# Side-chain chemistry of a nanobody against a DUF4288 protein

A site built mostly from β-strands poses a mixed chemical problem: a binder must cover nonpolar surface while compensating any polar group that it takes away from water. The site considered here, on a DUF4288 domain-containing protein from Pseudomonadota, presented aromatic, aliphatic and charged side chains close together.

Target sequence, possibly one domain of the protein: MPLEQHIYEFSLYNSEVRDLIQAGERHNQLDDGWADQRYIQVRAQDEAKAKTEIERRYPERKGYVYSSVIKFDD

Starting nanobody (VHH), 120 residues: EVQLAESGGGLVEPGGSLRLSCAASGRISDIDQVGWGRQAPGKQRELVATIPRDGSTIYVDSVKGRFTISRDNAKNTVYLQMNSLKPEDTAVYYCNAAHMVGPGEYTRSWGQGTQVTVSS

Structure prediction before any mutation:
Amino acid sequence: MPLEQHIYEFSLYNSEVRDLIQAGERHNQLDDGWADQRYIQVRAQDEAKAKTEIERRYPERKGYVYSSVIKFDD
Amino acid sequence: EVQLAESGGGLVEPGGSLRLSCAASGRISDIDQVGWGRQAPGKQRELVATIPRDGSTIYVDSVKGRFTISRDNAKNTVYLQMNSLKPEDTAVYYCNAAHMVGPGEYTRSWGQGTQVTVSS
Repeated sequence: MPLEQHIYEFSLYNSEVRDLIQAGERHNQLDDGWADQRYIQVRAQDEAKAKTEIERRYPERKGYVYSSVIKFDD
Repeated sequence: EVQLAESGGGLVEPGGSLRLSCAASGRISDIDQVGWGRQAPGKQRELVATIPRDGSTIYVDSVKGRFTISRDNAKNTVYLQMNSLKPEDTAVYYCNAAHMVGPGEYTRSWGQGTQVTVSS
């Protein structure tokens, strides 16, 4: 069974938070740290499945901007 | 914020070896992950190797078998032993410290970088 899983690390930030912080304001829901890159690890069978999962958690329509993804071998 | 200082970069011929060192201002045993990244000309910075708190080692495919990450908690130092170097390994190498802010979610602090050039 080819069900082996891998760790995928995505880097992303929230553009709404970044814009507000640059204007000297704060986002009312998300902490200021979202103005900078965050690194989110997702365990999945492949990158497409990992991307589906992380986009459900951090949807682009809510301002999240994805910068890169790295696959780790463990 | 942890302060990180890299050293050990230089010019080396293909097939050669270098050992990078990263000195941390705080106890690295208190950091959730320590590691190395690199940025090649015209490319985005990428992670290369990490050591989580439990001491396991994690590498990207392109360096596995050639690079070895290690840490010495007593010296607050992280090492990257790079063997069988190739021209495509040419990059500025950055030490990083990661802090967990949630399950599987990290922020990372980066050092100033050290240049590694692999060229004949």

All structures and binding effects described here were inferred by computation, and none was observed experimentally. Each variant was made from the running best, initially the starting nanobody, and compared with it. Mutations always refer to the binder, whose residues are numbered sequentially rather than by an antibody scheme.

## 1. Gln33Asn, Ile58Met, Gly104Asp and Tyr106His

The first variant combined Gln33Asn in CDR1, Ile58Met in CDR2, and Gly104Asp and Tyr106His in CDR3. The starting nanobody had no reliable placement on the target, so the original contacts were unknown. Predicted affinity fell relative to the running best. The variant could not be placed reliably either, and no single mutation could be blamed.

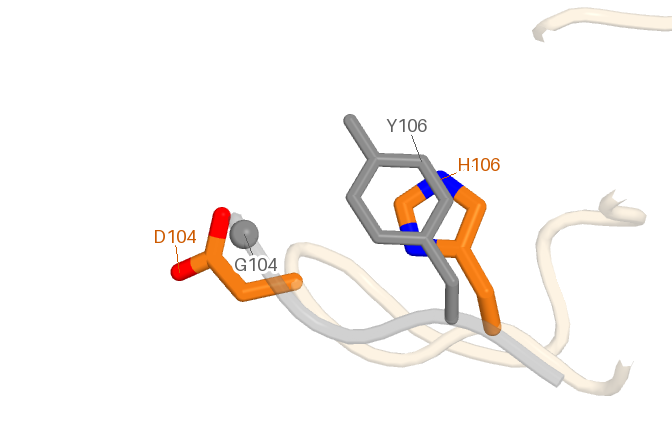
Tyr106His and Gly104Asp, with the old binder laid onto the new pose, old side chains gray and new ones orange; target residues, blue elsewhere, are too distant to be drawn. In every panel, a dashed line is a polar contact in that particular model; some don't hold up in repeat predictions, and the text doesn't count them.

## 2. Gln33Leu

Gln33Leu replaced a polar CDR1 amide of unknown contacts with a branched hydrocarbon. This variant was predicted to bind less strongly. Its position on the target remained uncertain, leaving no structural explanation, and the starting sequence was retained.

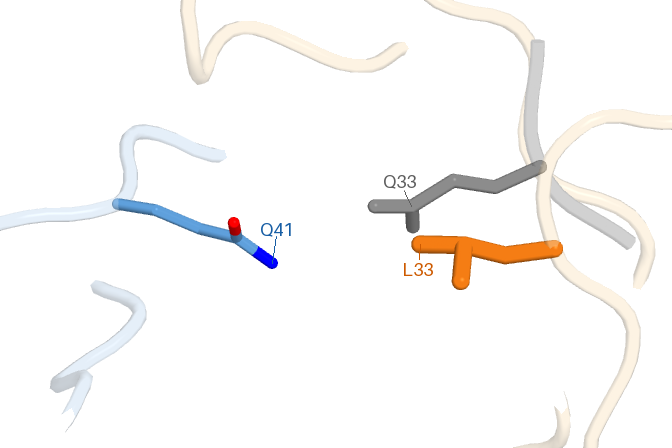
Gln33Leu with target Gln41.

## 3. Glu105Asp

Glu105Asp shortened an acidic CDR3 side chain, also without assignable partners, by one methylene. When it was introduced, modelled binding improved greatly. A well-defined complex emerged, in which binder Asp105 formed a salt bridge with target Arg38 and rested against target Ile40. The shorter side chain may have positioned its carboxylate with less conformational freedom to lose. This variant became the running best.

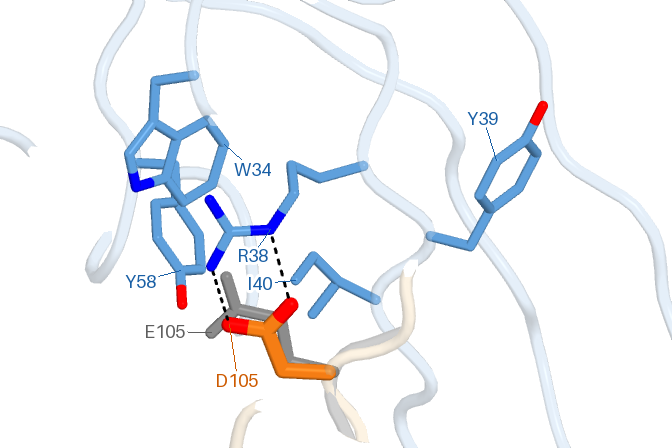
Glu105Asp with target Trp34, Arg38, Tyr39, Ile40 and Tyr58.

## 4. Tyr106Glu

Tyr106Glu put an acid in place of a CDR3 tyrosine that lay against target Gln41 and shared a backbone hydrogen bond with target Tyr39. Computed binding went down sharply. The nanobody no longer had a dependable orientation, possibly because the ring had supported the backbone pairing in a way that a flexible, strongly hydrated side chain could not.

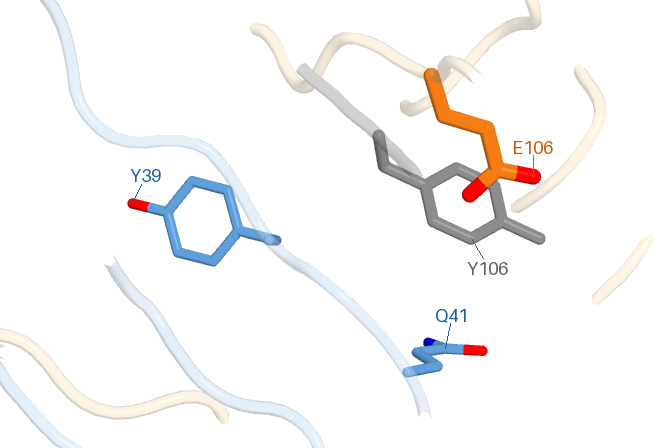
Tyr106Glu, laid onto the earlier design's pose, with target Tyr39 and Gln41.

## 5. Asp105Ala

Asp105Ala reduced to a methyl group the side chain that paired with target Arg38 and contacted target Ile40. For this variant, predicted affinity fell. The alanine only grazed target Tyr39 and Ile40, and the salt bridge was gone. It probably offered too little surface to make up for the lost interactions, and the aspartate was kept.

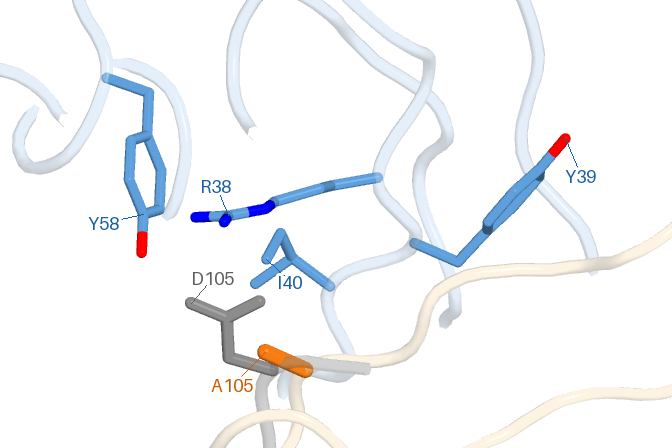
Asp105Ala with target Arg38, Tyr39, Ile40 and Tyr58.

## 6. Arg108Ile

Arg108Ile removed a CDR3 arginine that formed a salt bridge with target Glu9 and leaned on target Tyr39. The variant was expected to bind far less strongly. No trustworthy arrangement of the complex remained, suggesting that a short, neutral, β-branched residue could not replace the reach and charge of arginine.

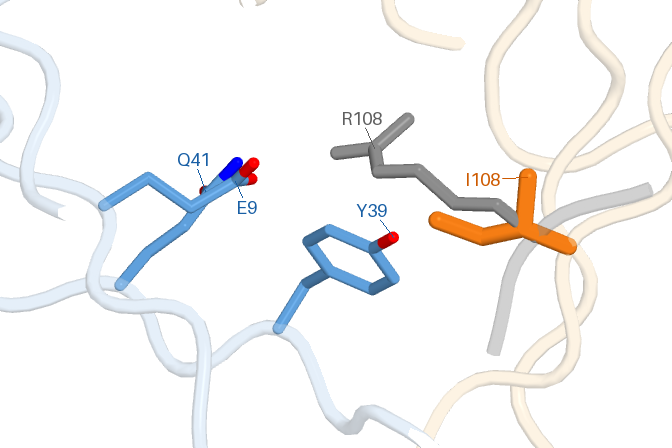
Arg108Ile, laid onto the earlier design's pose, with target Glu9, Tyr39 and Gln41.

## 7. Gln33Leu, Val34Met, Gly104Asn and Thr107Ile

Gln33Leu and Val34Met in CDR1 accompanied Gly104Asn and Thr107Ile in CDR3. In the binder, Gln33 had brushed target Gln41, Val34 had no steady partner, Gly104 shared a backbone hydrogen bond with target Gln41, and Thr107 just reached target Arg38. With these mutations, modelled binding weakened greatly. The interface became uncertain, and the loss could not be apportioned, although Gln33Leu had already been unfavorable alone in the starting sequence.

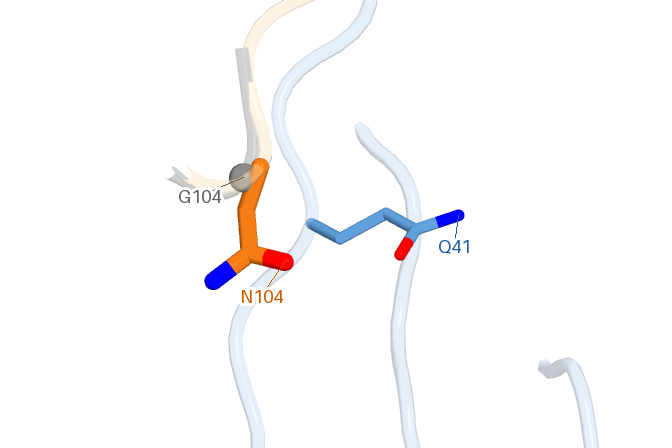
Gly104Asn with target Gln41.

## 8. Arg108Tyr

Arg108Tyr substituted an aromatic ring for the arginine that engaged target Glu9 and Tyr39. Predicted binding dropped steeply, and the variant had no clear docking geometry. Tyrosine offers ample packing surface but cannot form a salt bridge, so bulk alone appeared insufficient here.

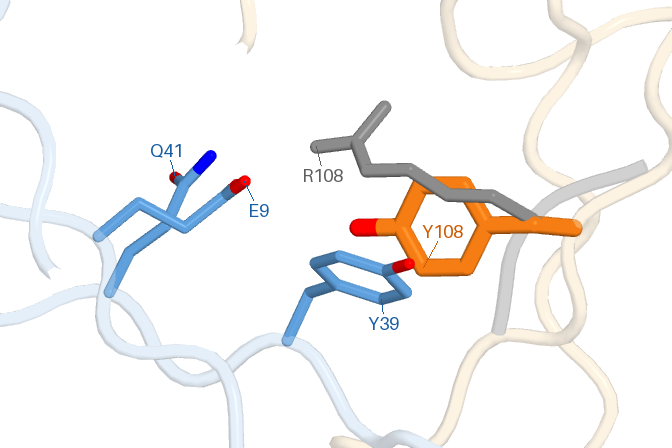
Arg108Tyr, laid onto the earlier design's pose, with target Glu9, Tyr39 and Gln41.

## 9. Tyr106Gly

Tyr106Gly removed the side chain from the residue that covered target Gln41 and paired with the backbone of target Tyr39. Computed affinity fell far below that of the running best, and no contacts could be assigned reliably. Glycine can still form backbone hydrogen bonds, so lost packing and added loop flexibility were the likelier causes.

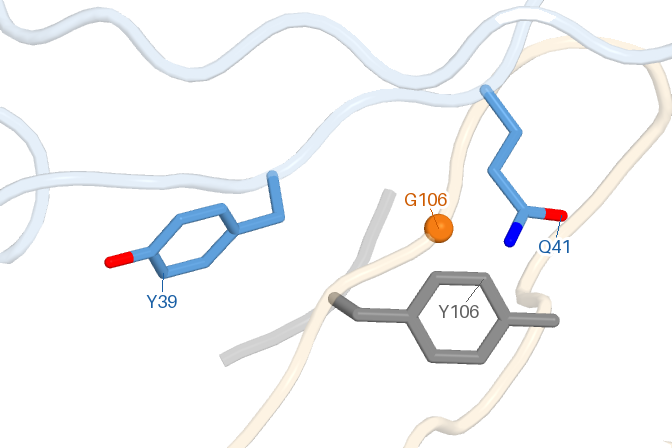
Tyr106Gly with target Tyr39 and Gln41.

## 10. Tyr59Glu, Gly104Ser, Asp105Asn and Tyr106Asp

Tyr59Glu altered a CDR2 residue whose backbone bonded to that of target Asp73. Gly104Ser, Asp105Asn and Tyr106Asp altered the CDR3 stretch lying along target Arg38 to Gln41. The variant was predicted to bind much less strongly, and its placement was unresolved. Losing both the charge at binder position 105 and the ring at 106 plausibly contributed, but the effects could not be separated.

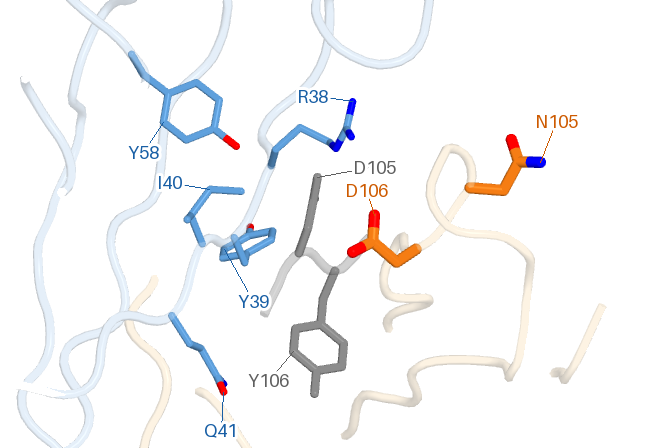
Tyr106Asp and Asp105Asn, laid onto the earlier design's pose, with target Arg38, Tyr39, Ile40, Gln41 and Tyr58.

## 11. Ile58Leu

Ile58Leu moved the branch point of a CDR2 side chain that rested on target Phe72. With this change, modelled binding improved. The leucine kept that contact and also reached target Ile7 and Asp74. Because the two residues are similarly hydrophobic isomers, a better fit of shape was the likely reason. Ile58Leu joined Glu105Asp in the running best.

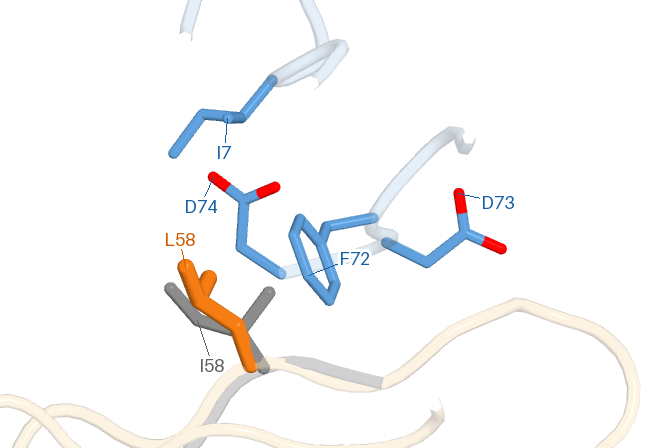
Ile58Leu with target Ile7, Phe72, Asp73 and Asp74.

## 12. Gly104Asn

Gly104Asn, now alone, added an amide side chain where the CDR3 backbone bonded to that of target Gln41. Predicted binding stayed about where it was. The asparagine preserved the bond and added packing against the same glutamine, apparently for little net benefit. The mutation was not adopted from this variant.

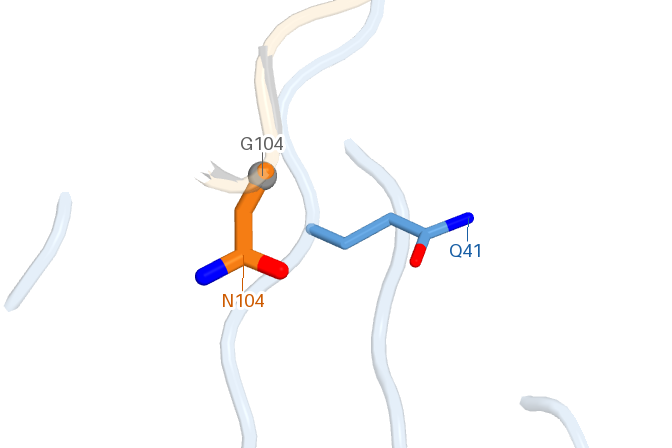
Gly104Asn beside target Gln41.

## 13. Ala98Gly, Met100Glu, Gly104Asn and Asp105Met

Ala98Gly, Met100Glu, Gly104Asn and Asp105Met all lay in CDR3. Binder Ala98 and Met100 had no persistent target contacts, Gly104 paired with the backbone of target Gln41, and Asp105 formed the salt bridge with target Arg38 while touching target Ile40. Predicted affinity rose relative to the running best.

Binder Met105 gave up the salt bridge but nestled against target Trp34, Arg38, Ile40 and Tyr58. Elsewhere in the binder, Asn104 behaved as before, Gly98 and Glu100 made no steady target contact, and Val101 gained packing against target Arg38. A flexible, nonpolar methionine suits such aromatic and aliphatic surroundings and may explain the gain, although no variant isolated it. All four mutations were carried forward.

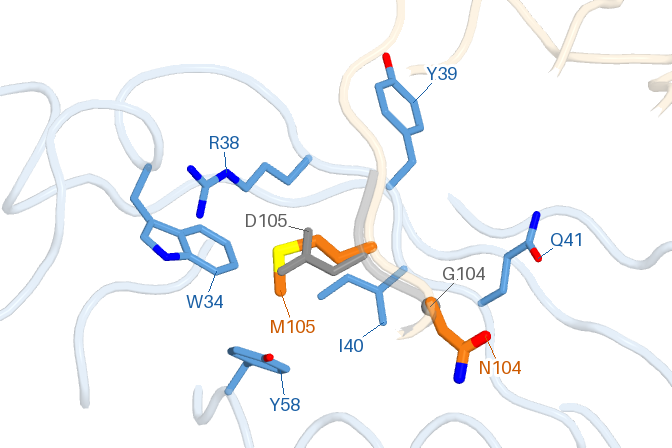
Asp105Met and Gly104Asn with target Trp34, Arg38, Tyr39, Ile40, Gln41 and Tyr58.

## 14. Tyr106Thr

Tyr106Thr placed a small, β-branched residue where tyrosine met target Gln41 and bonded to the backbone of target Tyr39. The variant was expected to bind less strongly. The backbone bond survived, but packing against the glutamine disappeared. A new contact between binder Val60 and target Ile70 apparently did not compensate, and the tyrosine was retained.

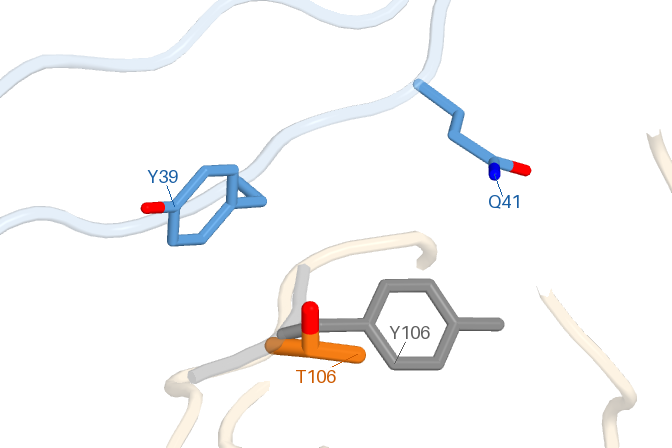
Tyr106Thr with target Tyr39 and Gln41.

## 15. Arg108Leu

Arg108Leu exchanged the partner of target Glu9 and Tyr39 for an aliphatic residue. Once it was introduced, computed binding weakened greatly.

The nanobody shifted, with its Leu108 bonding to the backbone of target Tyr39 and touching target Gln41. Binder Arg45 took over the salt bridge to target Glu9, binder Leu47 met target Ile7, and binder Val101 made a backbone hydrogen bond to target Arg57. However, binder Thr50 and Leu58 both left target Phe72, and Leu58 also lost target Ile7. The original arginine therefore seemed to help align the whole interface.

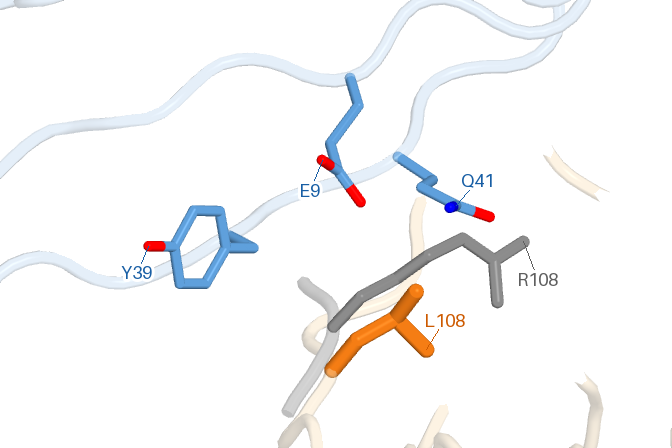
Arg108Leu, with the old binder laid onto the new pose, and target Glu9, Tyr39 and Gln41.

## 16. Leu58Asp

Leu58Asp introduced a carboxylate at the CDR2 position contacting target Ile7, Phe72 and Asp74. Predicted binding went down by a large margin. Of those partners, the aspartate kept only the phenylalanine. Besides losing nonpolar contact, it probably paid for bringing a negative charge near target Asp73 and Asp74.

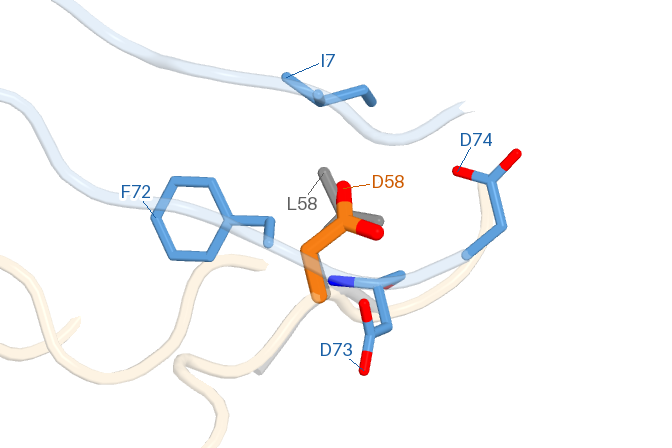
Leu58Asp with target Ile7, Phe72, Asp73 and Asp74.

## 17. Tyr59Gln

Tyr59Gln replaced the aromatic CDR2 residue that shared a backbone hydrogen bond with target Asp73. Modelled affinity fell relative to the running best. The glutamine made the same bond, so the contacts did not explain the loss.

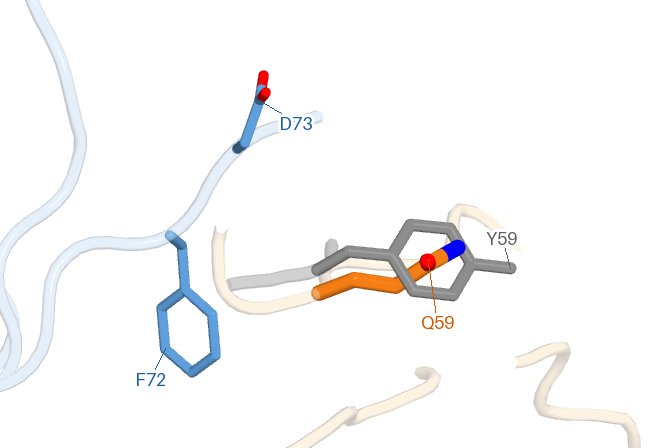
Tyr59Gln with target Phe72 and Asp73.

## 18. Tyr106Arg

Tyr106Arg put a long, cationic side chain in place of the tyrosine adjoining target Tyr39 and Gln41. The variant was predicted to bind less strongly. As with threonine, the backbone bond persisted and binder Val60 reached target Ile70, but contact with target Gln41 was lost. Length was apparently no substitute for a flat ring.

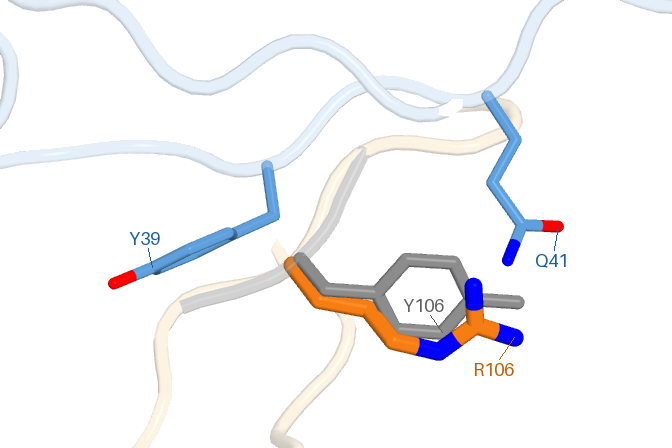
Tyr106Arg with target Tyr39 and Gln41.

## 19. Asn104Gln

Asn104Gln lengthened by one methylene the CDR3 residue that lay against target Gln41 and bonded to its backbone. With this mutation, computed binding stayed about the same. Both interactions remained, consistent with a position that contributed mainly through its backbone. The running best kept asparagine.

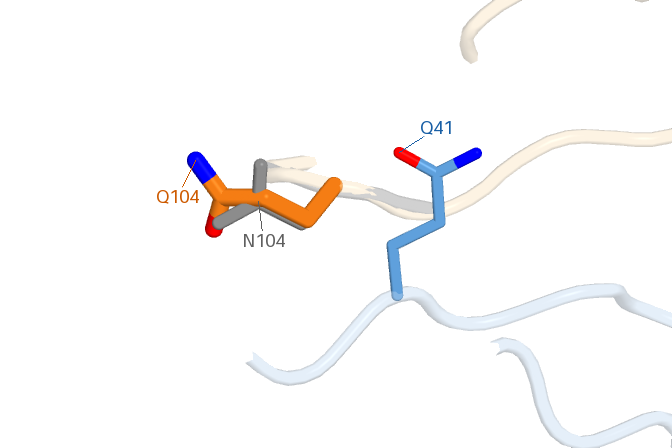
Asn104Gln with target Gln41.

## The final design and the preferences of the site

Variant 13 was the best overall and was predicted to bind far better than the starting nanobody, through a well-defined interface. Relative to the start, it carried Ile58Leu, Ala98Gly, Met100Glu, Gly104Asn and Glu105Met.

Final sequence: EVQLAESGGGLVEPGGSLRLSCAASGRISDIDQVGWGRQAPGKQRELVATIPRDGSTLYVDSVKGRFTISRDNAKNTVYLQMNSLKPEDTAVYYCNAGHEVGPNMYTRSWGQGTQVTVSS

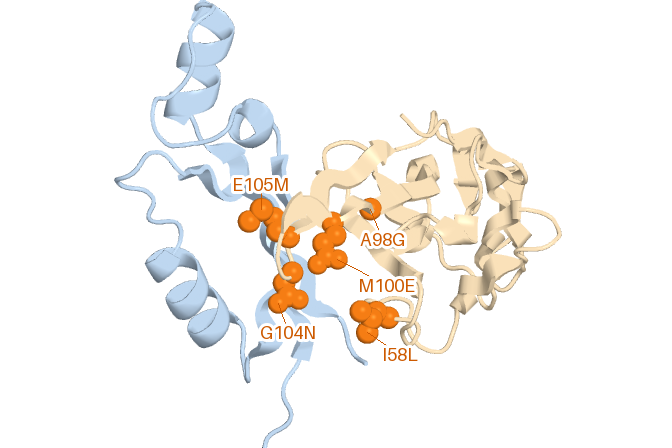
The whole final complex, with the target pale blue, the binder pale orange and side chains that differ from the start as orange spheres.

The predictions favored a binder that engaged two patches. At the first, CDR3 paired its backbone with the target strand bearing Tyr39 and Gln41. Arginine was preferred at binder position 108, opposite target Glu9, and tyrosine at 106, against target Gln41. Binder position 105 was served either by aspartate paired with target Arg38 or, alongside other mutations, by methionine reaching target Trp34, Ile40 and Tyr58. Binder position 104 accepted glycine, asparagine or glutamine.

At the second patch, binder Leu47, Thr50, Leu58 and Val60 gathered around target Phe72. Leucine was favored at binder position 58 and tyrosine at 59, whose backbone bonded to target Asp73. That aspartate also touched binder Lys64 and lay near binder Asp61, a possible repulsion that went untested.

The predictions argued against neutral replacements for binder Arg108, removal of the ring at binder position 59 or 106, glutamate or alanine at 105, and an acid at 58. Overall, they favored backbone pairing supported by well-fitted packing and an arginine salt bridge from CDR3 to target Glu9.